User: The target is Tetratricopeptide repeat protein 38 from Bilateria, in a stretch that may be one domain of it.
Target sequence: MAQTVGIAMCQAMIEYDQGNYDQAMELLYPLRYRIVDIGGSDAQRDLFNQLLIHTALKSDNKRHQKLGRCLLVERDSLRLDSPMTQRLQQTAMALHL
Starting nanobody, with each chain numbered straight through from its first residue: QVQLVESGGGSVQAGGSLRLSCAASGRTSSIAQVAWFRQAPGKERENVAVILALSGSAYYAESVKGRFTISRDNAKNTVYLQMNSLKPEDTAVYYCAALGPDPGLAPSRGIYDYWGQGTQVTVSS

Co-folded model of the target and the binder:
């Protein structure tokens, strides 16, 4: 369980670093509920959420871009007055998503 | 299931103001976000403002920040874009668009599920 999540996370970070955001998103999105299950801290879960949203917005895939927008709506509802939410929204606006 | 109709476009002198309306009808409870986009001839479509349905949070492109204000009248299911201090570069067709439910990994045809027909805004110098 933890080994499988760790491998997928490492693979996603490699794809992200290489600019392969479409592939990185496909690896990251299934992990979002499993990170909660393995007991990550609030800060660790937030860092994952930030990475997931940023990756989704940078992907060329319209499905991923829509998911990124939906994740931003969710984040806004859960983290009121968040400077990071504001920065991620500005990223989406700059990409005209 | 959701229909969006823009209105309020027209011609105005530089420095003037216009207010665009986006009236929503149908199953509007599924709308998570409303966005205004614009597209000038020969240019890529731009997202200029968004408003989130539940929180009411509003966000703006840098090019319009301080001049444009997005707002919502829940009783009328209408989103407004107040455009002040208009410049010739604001000339474009303006579209409202609505974001529906999270699709998960299911196939999606685009980011926004519902689009209006657009309304022309022309700012003369």
The binding labels here come from how predicted structures score at the interface; neither structures nor outcomes have been measured. Round one is Q33Y, which puts an aromatic phenol in place of a polar amide in CDR1. Should I expect it to boost binding?

Expert: No, expect no real change in predicted binding, so the starting design remains the running best. There, the binder's Gln33 lies against the target's Arg69. In the variant the whole pose differs: Tyr33 sits against the target's Ala8, Leu27 and Pro30, and its side chain hydrogen-bonds to the backbone of Leu27. Because the nanobody is modelled in a different place, this round says little about how a tyrosine would fare beside Arg69.

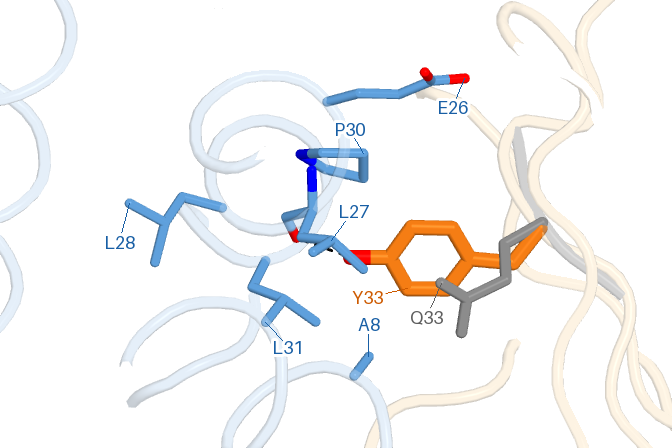
Q33Y with the old binder laid onto the new pose, old side chain gray, new one orange, and target residues including Ala8, Leu27 and Pro30 blue. The close-ups each come from a single predicted structure, whose polar contacts are dashed; the text goes by what most predictions agree on, which may be fewer bonds.

User: Next is Y112F in CDR3, which removes only a hydroxyl. Is the variant worse at binding than the running best?

Expert: Yes, it is predicted to be worse, and the starting design stays in place. Tyr112 of the binder rests on the target's Leu97, and its side chain hydrogen-bonds to that residue's backbone. Phenylalanine keeps the ring but cannot make that bond, which probably accounts for the loss. The model settles on no confident pose for the variant, so there are no new contacts to read.

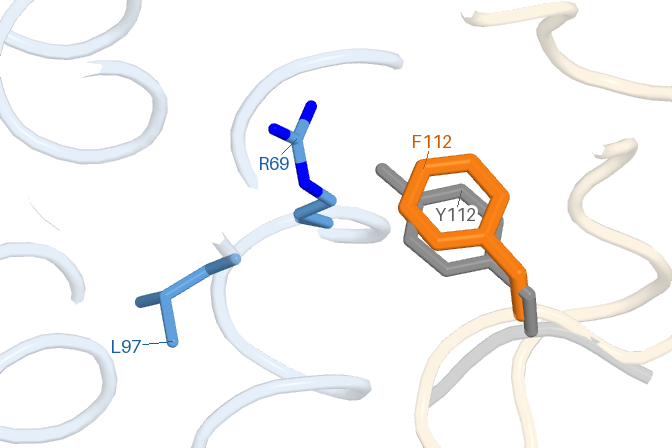
Y112F beside the target's Arg69 and Leu97.

User: Round three is L99Q, also in CDR3: a greasy side chain becomes a polar one. How would you characterise its effect on binding?

Expert: Strongly unfavourable: predicted binding suffers badly, and the mutation is dropped. The binder's Leu99 nestles against Lys66, Arg69 and Cys70 of the target. Glutamine is of similar size but polar, so the likely cost is the hydrophobic contact that leucine gives. The variant's placement is too uncertain to show what Gln99 would touch instead.

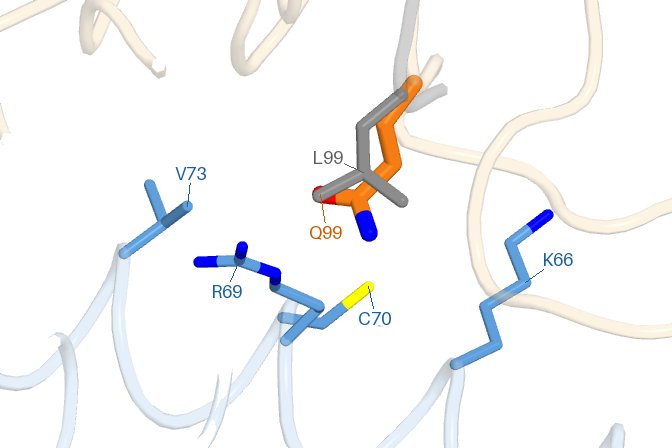
L99Q laid onto the earlier design's pose, near the target's Lys66, Arg69, Cys70 and Val73.

User: I111Y swaps a branched aliphatic residue in CDR3 for an aromatic one. Is it predicted to strengthen or weaken binding to the target?

Expert: It is predicted to weaken it, by a wide margin, so the running best is unchanged. Ile111 of the nanobody sits among the target's Gln65, Lys66 and Leu97. Tyrosine is larger and carries a polar hydroxyl, and the spot may not have room for it. That is only an inference, since no trustworthy pose comes out for the variant.

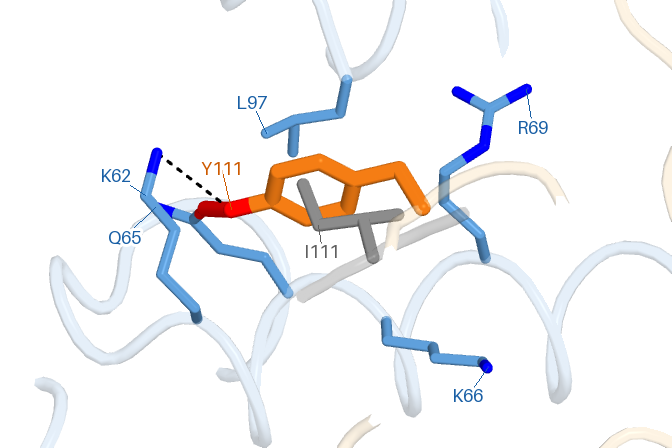
I111Y with the target's Lys62, Gln65, Lys66, Arg69 and Leu97.

User: Now CDR2, with S55Y. Is this mutation expected to increase the affinity of the binder for the target?

Expert: No; a large decrease is expected, and the starting design carries on. The binder's Ser55 is small and hydrogen-bonds to the target's Asp76. Tyrosine also has a hydroxyl, so the ability to hydrogen-bond is not what disappears. Bulk is the likelier problem, though the variant has no reliable pose to confirm it.

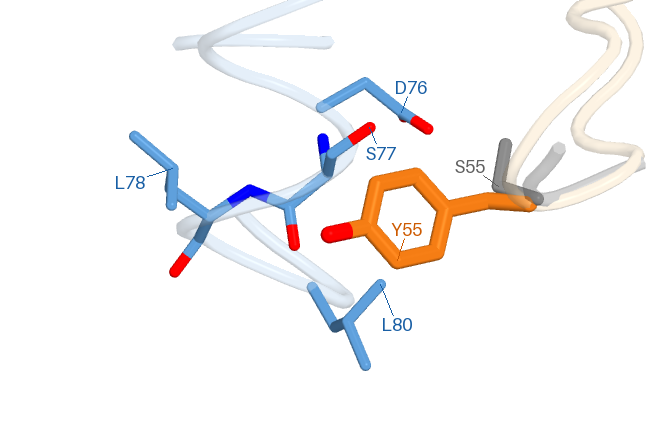
S55Y laid onto the earlier design's pose, near the target's Asp76, Ser77, Leu78 and Leu80.

User: V50I, in CDR2 as well, adds a single carbon. Should I expect it to boost binding?

Expert: No, expect a steep decline in predicted binding; Val50 is kept. In the running best this valine touches the target's Met93. Isoleucine is just as hydrophobic and only slightly larger, so the contacts do not explain so big a drop. At most they hint that space is tight here. The modelled complex is no longer confidently placed, which leaves the cause open.

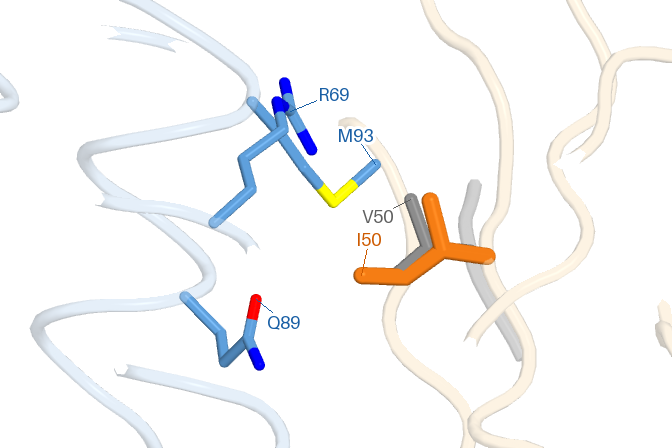
V50I beside the target's Arg69, Gln89 and Met93.

User: S57K, again in CDR2, brings in a long, positively charged side chain. Is the variant worse at binding than the running best?

Expert: Yes, predicted binding is worse, and the mutation goes no further. Ser57 of the binder hydrogen-bonds to the target's Asp76. On charge alone, lysine might look like a good partner for that acid, yet the prediction falls. One possible reason is that the site favours a short side chain over a long one. No dependable pose is available to show where Lys57 points.

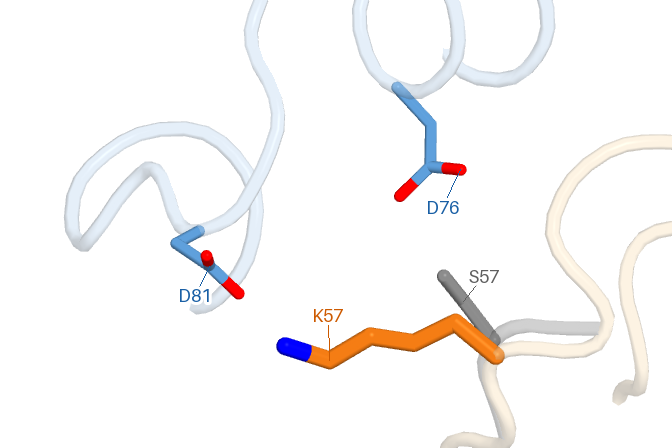
S57K laid onto the earlier design's pose, near the target's Asp76 and Asp81.

User: Back to position 111 in CDR3, this time with I111W. Characterise the effect on binding to the target.

Expert: Very unfavourable: predicted binding drops sharply, as it does with tyrosine, and Ile111 stays. The isoleucine's neighbours on the target are Gln65, Lys66 and Leu97. Tryptophan is largely hydrophobic, so the polar hydroxyl of tyrosine cannot be the whole story. Size is the feature both replacements share, and it is the better guess. Here too the model gives no firm pose.

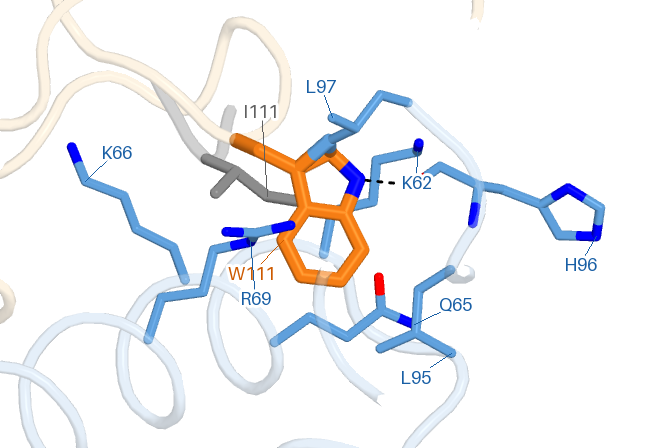
I111W with target residues including Lys62, Gln65, Lys66, Arg69 and Leu97.

User: V50Y returns to CDR2 with a much larger, aromatic side chain. Is it predicted to strengthen or weaken binding?

Expert: It is predicted to weaken it, though by less than V50I does, and the running best holds. Val50 contacts the target's Met93, and both larger residues tried in its place lose ground. That fits a site with limited room. Still, the bigger residue does less harm, so size alone cannot rank the two. The variant's pose is not confident enough to settle the matter.

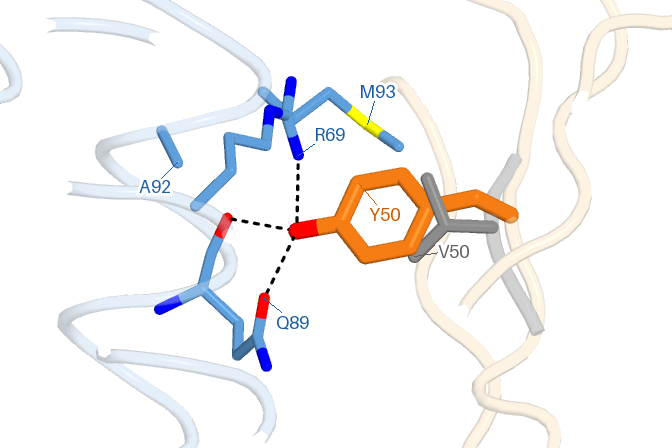
V50Y beside the target's Arg69, Gln89, Ala92 and Met93.

User: Y59R replaces an aromatic ring at the end of CDR2 with a flexible positive charge. Is it expected to increase the affinity of the binder for the target?

Expert: No; a marked decrease is expected, so Tyr59 remains. Its ring lies against Gln86 and Gln89 of the target. Neither glutamine is charged, so arginine gains no obvious ionic partner from them while giving up the aromatic surface. That is a plausible reason, but the model offers no well-defined pose to test it.

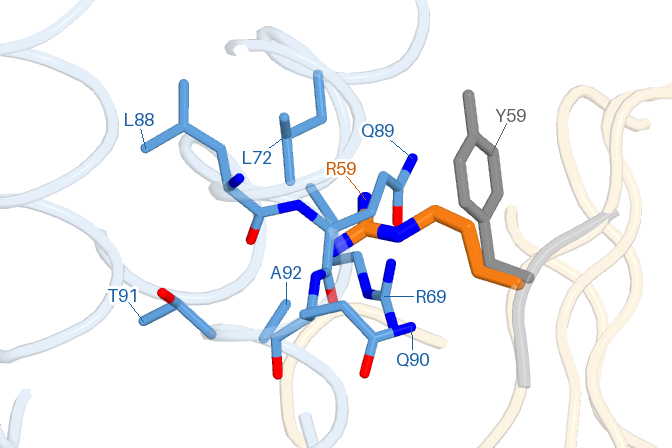
Y59R laid onto the earlier design's pose, near target residues including Arg69, Leu72, Gln89 and Gln90.

User: P107L trades a rigid proline in CDR3 for a flexible leucine. Should I expect it to boost binding?

Expert: No, expect predicted binding to stay about where it is; the starting design is still the one to beat. The binder's Pro107 has only a glancing contact with the target's Arg63, whereas Leu107 lies along Lys62, Arg63 and Lys66. Gln33 also gains contact with Val73. Against that, Asp102 loses Cys70, Pro103 loses Lys66 and Leu105 loses Tyr29. The gains and losses plausibly cancel.

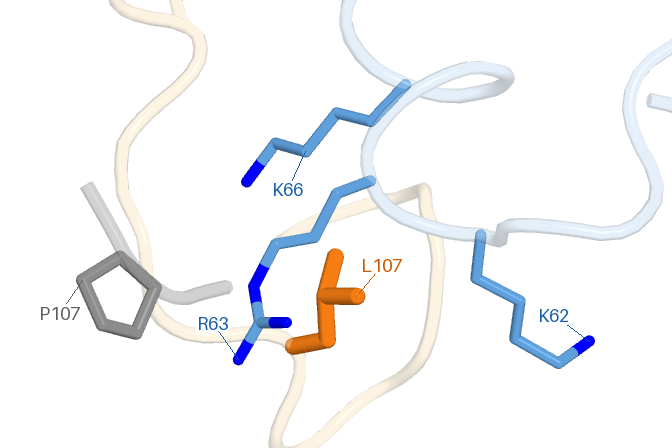
P107L with the old binder laid onto the new pose, near the target's Lys62, Arg63 and Lys66.

User: S57Y goes back to the CDR2 serine, now with an aromatic residue. Is this variant worse at binding than the running best?

Expert: Yes, it is predicted to be far worse, and Ser57 stays. The serine's hydrogen bond to the target's Asp76 is the contact at stake. Lysine and tyrosine differ in charge and shape, but both are much bulkier than serine and both are predicted to hurt. A need for something small is the simplest reading. The variant yields no confident pose.

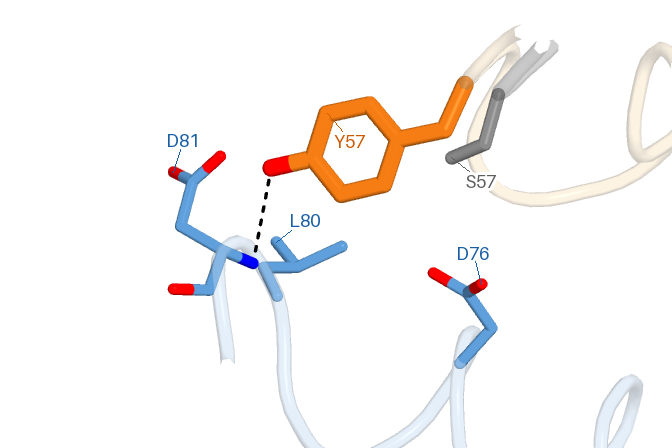
S57Y beside the target's Asp76, Leu80 and Asp81.

User: L52D puts a negative charge in the middle of CDR2. How would you characterise its effect on binding?

Expert: Highly unfavourable: predicted binding falls a long way, and the mutation is set aside. Leu52 of the binder packs against the target's Val73 and Asp76. Aspartate would swap a hydrophobic side chain for a negative one next to another acid, so repulsion and lost greasy contact are both likely. The model cannot place the variant with confidence.

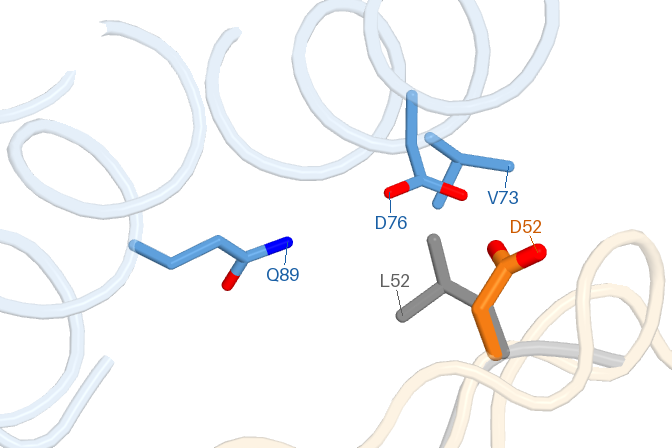
L52D laid onto the earlier design's pose, near the target's Val73, Asp76 and Gln89.

User: A32W takes CDR1 from one of the smallest side chains to the largest. Is it predicted to strengthen or weaken binding to the target?

Expert: It is predicted to weaken it severely, leaving the starting design as the running best. Ala32 sits snugly on the target's Val73. Tryptophan is hydrophobic too, so polarity is not the issue; its bulk probably is. With no secure pose for the variant, that remains an inference.

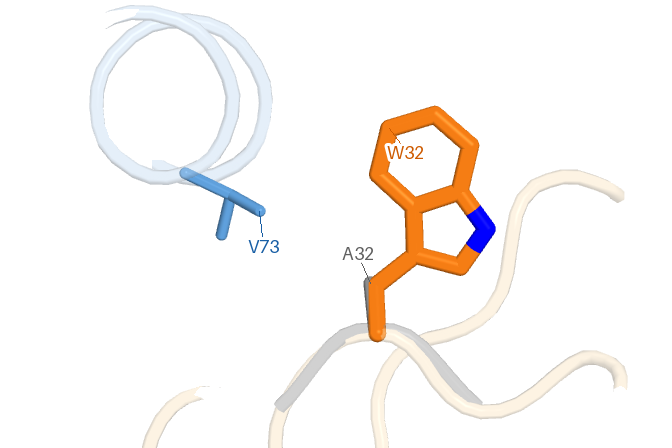
A32W laid onto the earlier design's pose, near the target's Val73.

User: G100S gives a CDR3 glycine a small polar side chain. Is it expected to increase the affinity of the binder for the target?

Expert: Yes, a large increase is expected, and G100S becomes the running best. Gly100 only grazes the target's Cys70. In the variant, the backbone of Ser100, not its hydroxyl, hydrogen-bonds to the target's Lys66. Elsewhere the binder's Asp102 gives up Cys70, and Pro103 gives up Lys66 and Leu67. One new bond against several lost contacts does not fully explain so large a gain.

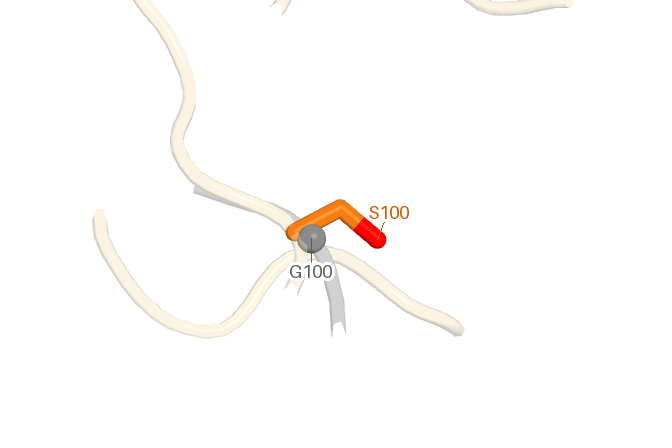
G100S in close-up, with no target residue near enough to be drawn.

User: Working now from the G100S design, L52F puts an aromatic ring at the CDR2 position where aspartate was tried. Should I expect it to boost binding?

Expert: Yes, a large boost is predicted, and L52F joins G100S in the running best. Leu52 touches the target's Val73 and Asp76; Phe52 keeps both and adds Leu72 and Gln89. The larger hydrophobic surface probably helps, which agrees with the poor forecast for aspartate at this position.

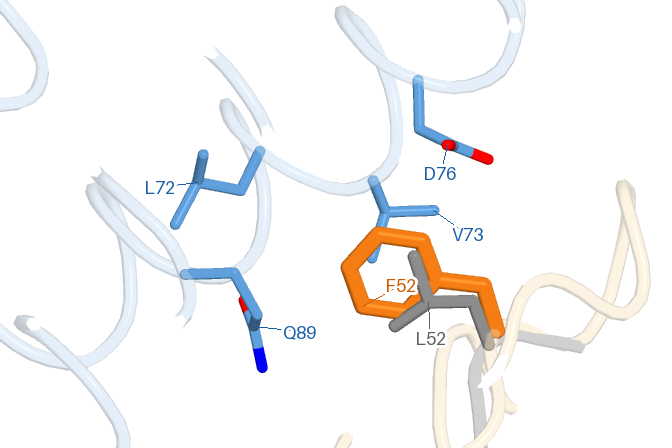
L52F beside the target's Leu72, Val73, Asp76 and Gln89.

User: With both mutations in place, D102A trims a charged CDR3 residue to a methyl group. Is the variant worse at binding than the running best?

Expert: No, they're predicted to be comparable, so Asp102 is retained. In the running best it forms a salt bridge with the target's Lys66, while Ala102 scarcely reaches that lysine. Pro101 also loses Cys70, but the backbone of Arg109 gains a hydrogen bond to Lys62. The binder's Asp113 also pairs with Lys66, which may be why losing one acid costs so little.

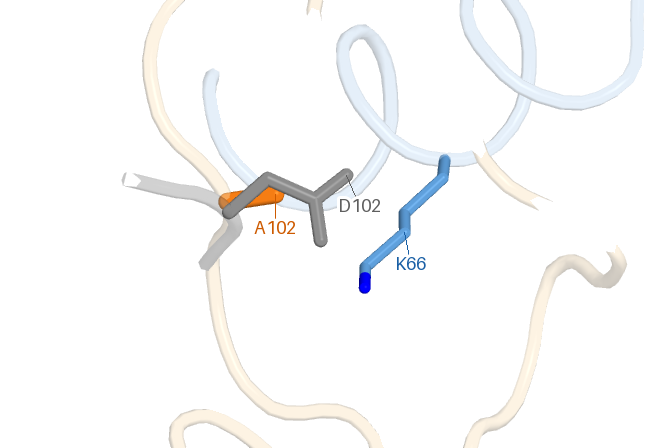
D102A beside the target's Lys66.

User: Which design is the overall best, then?

Expert: The one carrying G100S and L52F together, predicted to bind far better than the starting nanobody.
Final design: QVQLVESGGGSVQAGGSLRLSCAASGRTSSIAQVAWFRQAPGKERENVAVIFALSGSAYYAESVKGRFTISRDNAKNTVYLQMNSLKPEDTAVYYCAALSPDPGLAPSRGIYDYWGQGTQVTVSS

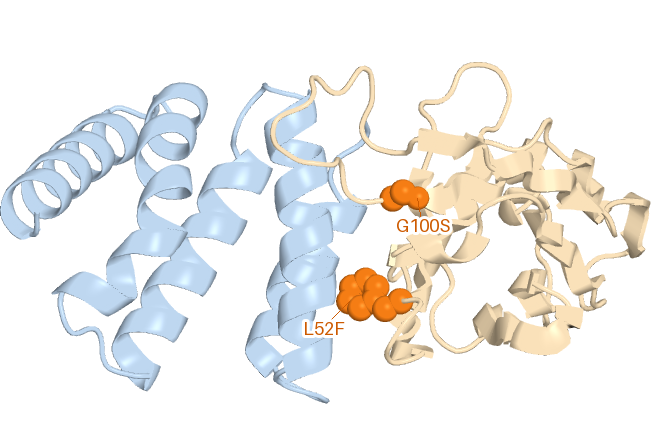
The whole final complex, target pale blue and binder pale orange, with the side chains at positions 52 and 100 as orange spheres.

User: What does this target want from a binder?

Expert: The predictions favor a hydrophobic core flanked by small polar and acidic contacts. At position 52, a large aromatic side chain suits the target's Leu72, Val73, Asp76 and Gln89, and a negative charge does not. Leu99 should stay greasy against Lys66 and Arg69. Ile111 should stay aliphatic, since both larger aromatics fail there.

Several places seem to want small residues: Ala32 over Val73, and Ser55 and Ser57 at Asp76. Val50, near Met93, is best left alone, though its losses are poorly explained. Tyr59 should keep its ring against Gln86 and Gln89. Tyr112 is worth keeping with its hydroxyl, although in the final model it rests on Arg69 and the bond to Leu97 is gone.

Serine at 100 is favored over glycine, for reasons the contacts only partly show. An acid facing Lys66 makes sense, but Asp102 appears dispensable while Asp113, never varied, is present. Positions 33 and 107 tolerate the one change tried at each, though at 33 the pose moved.

So avoid bulk beside Asp76 and Val73 unless it is hydrophobic and at position 52, and avoid polar replacements for the greasy contacts. Most of these losses were predicted before Ser100 and Phe52 were in place, so they are worth rechecking in the final design.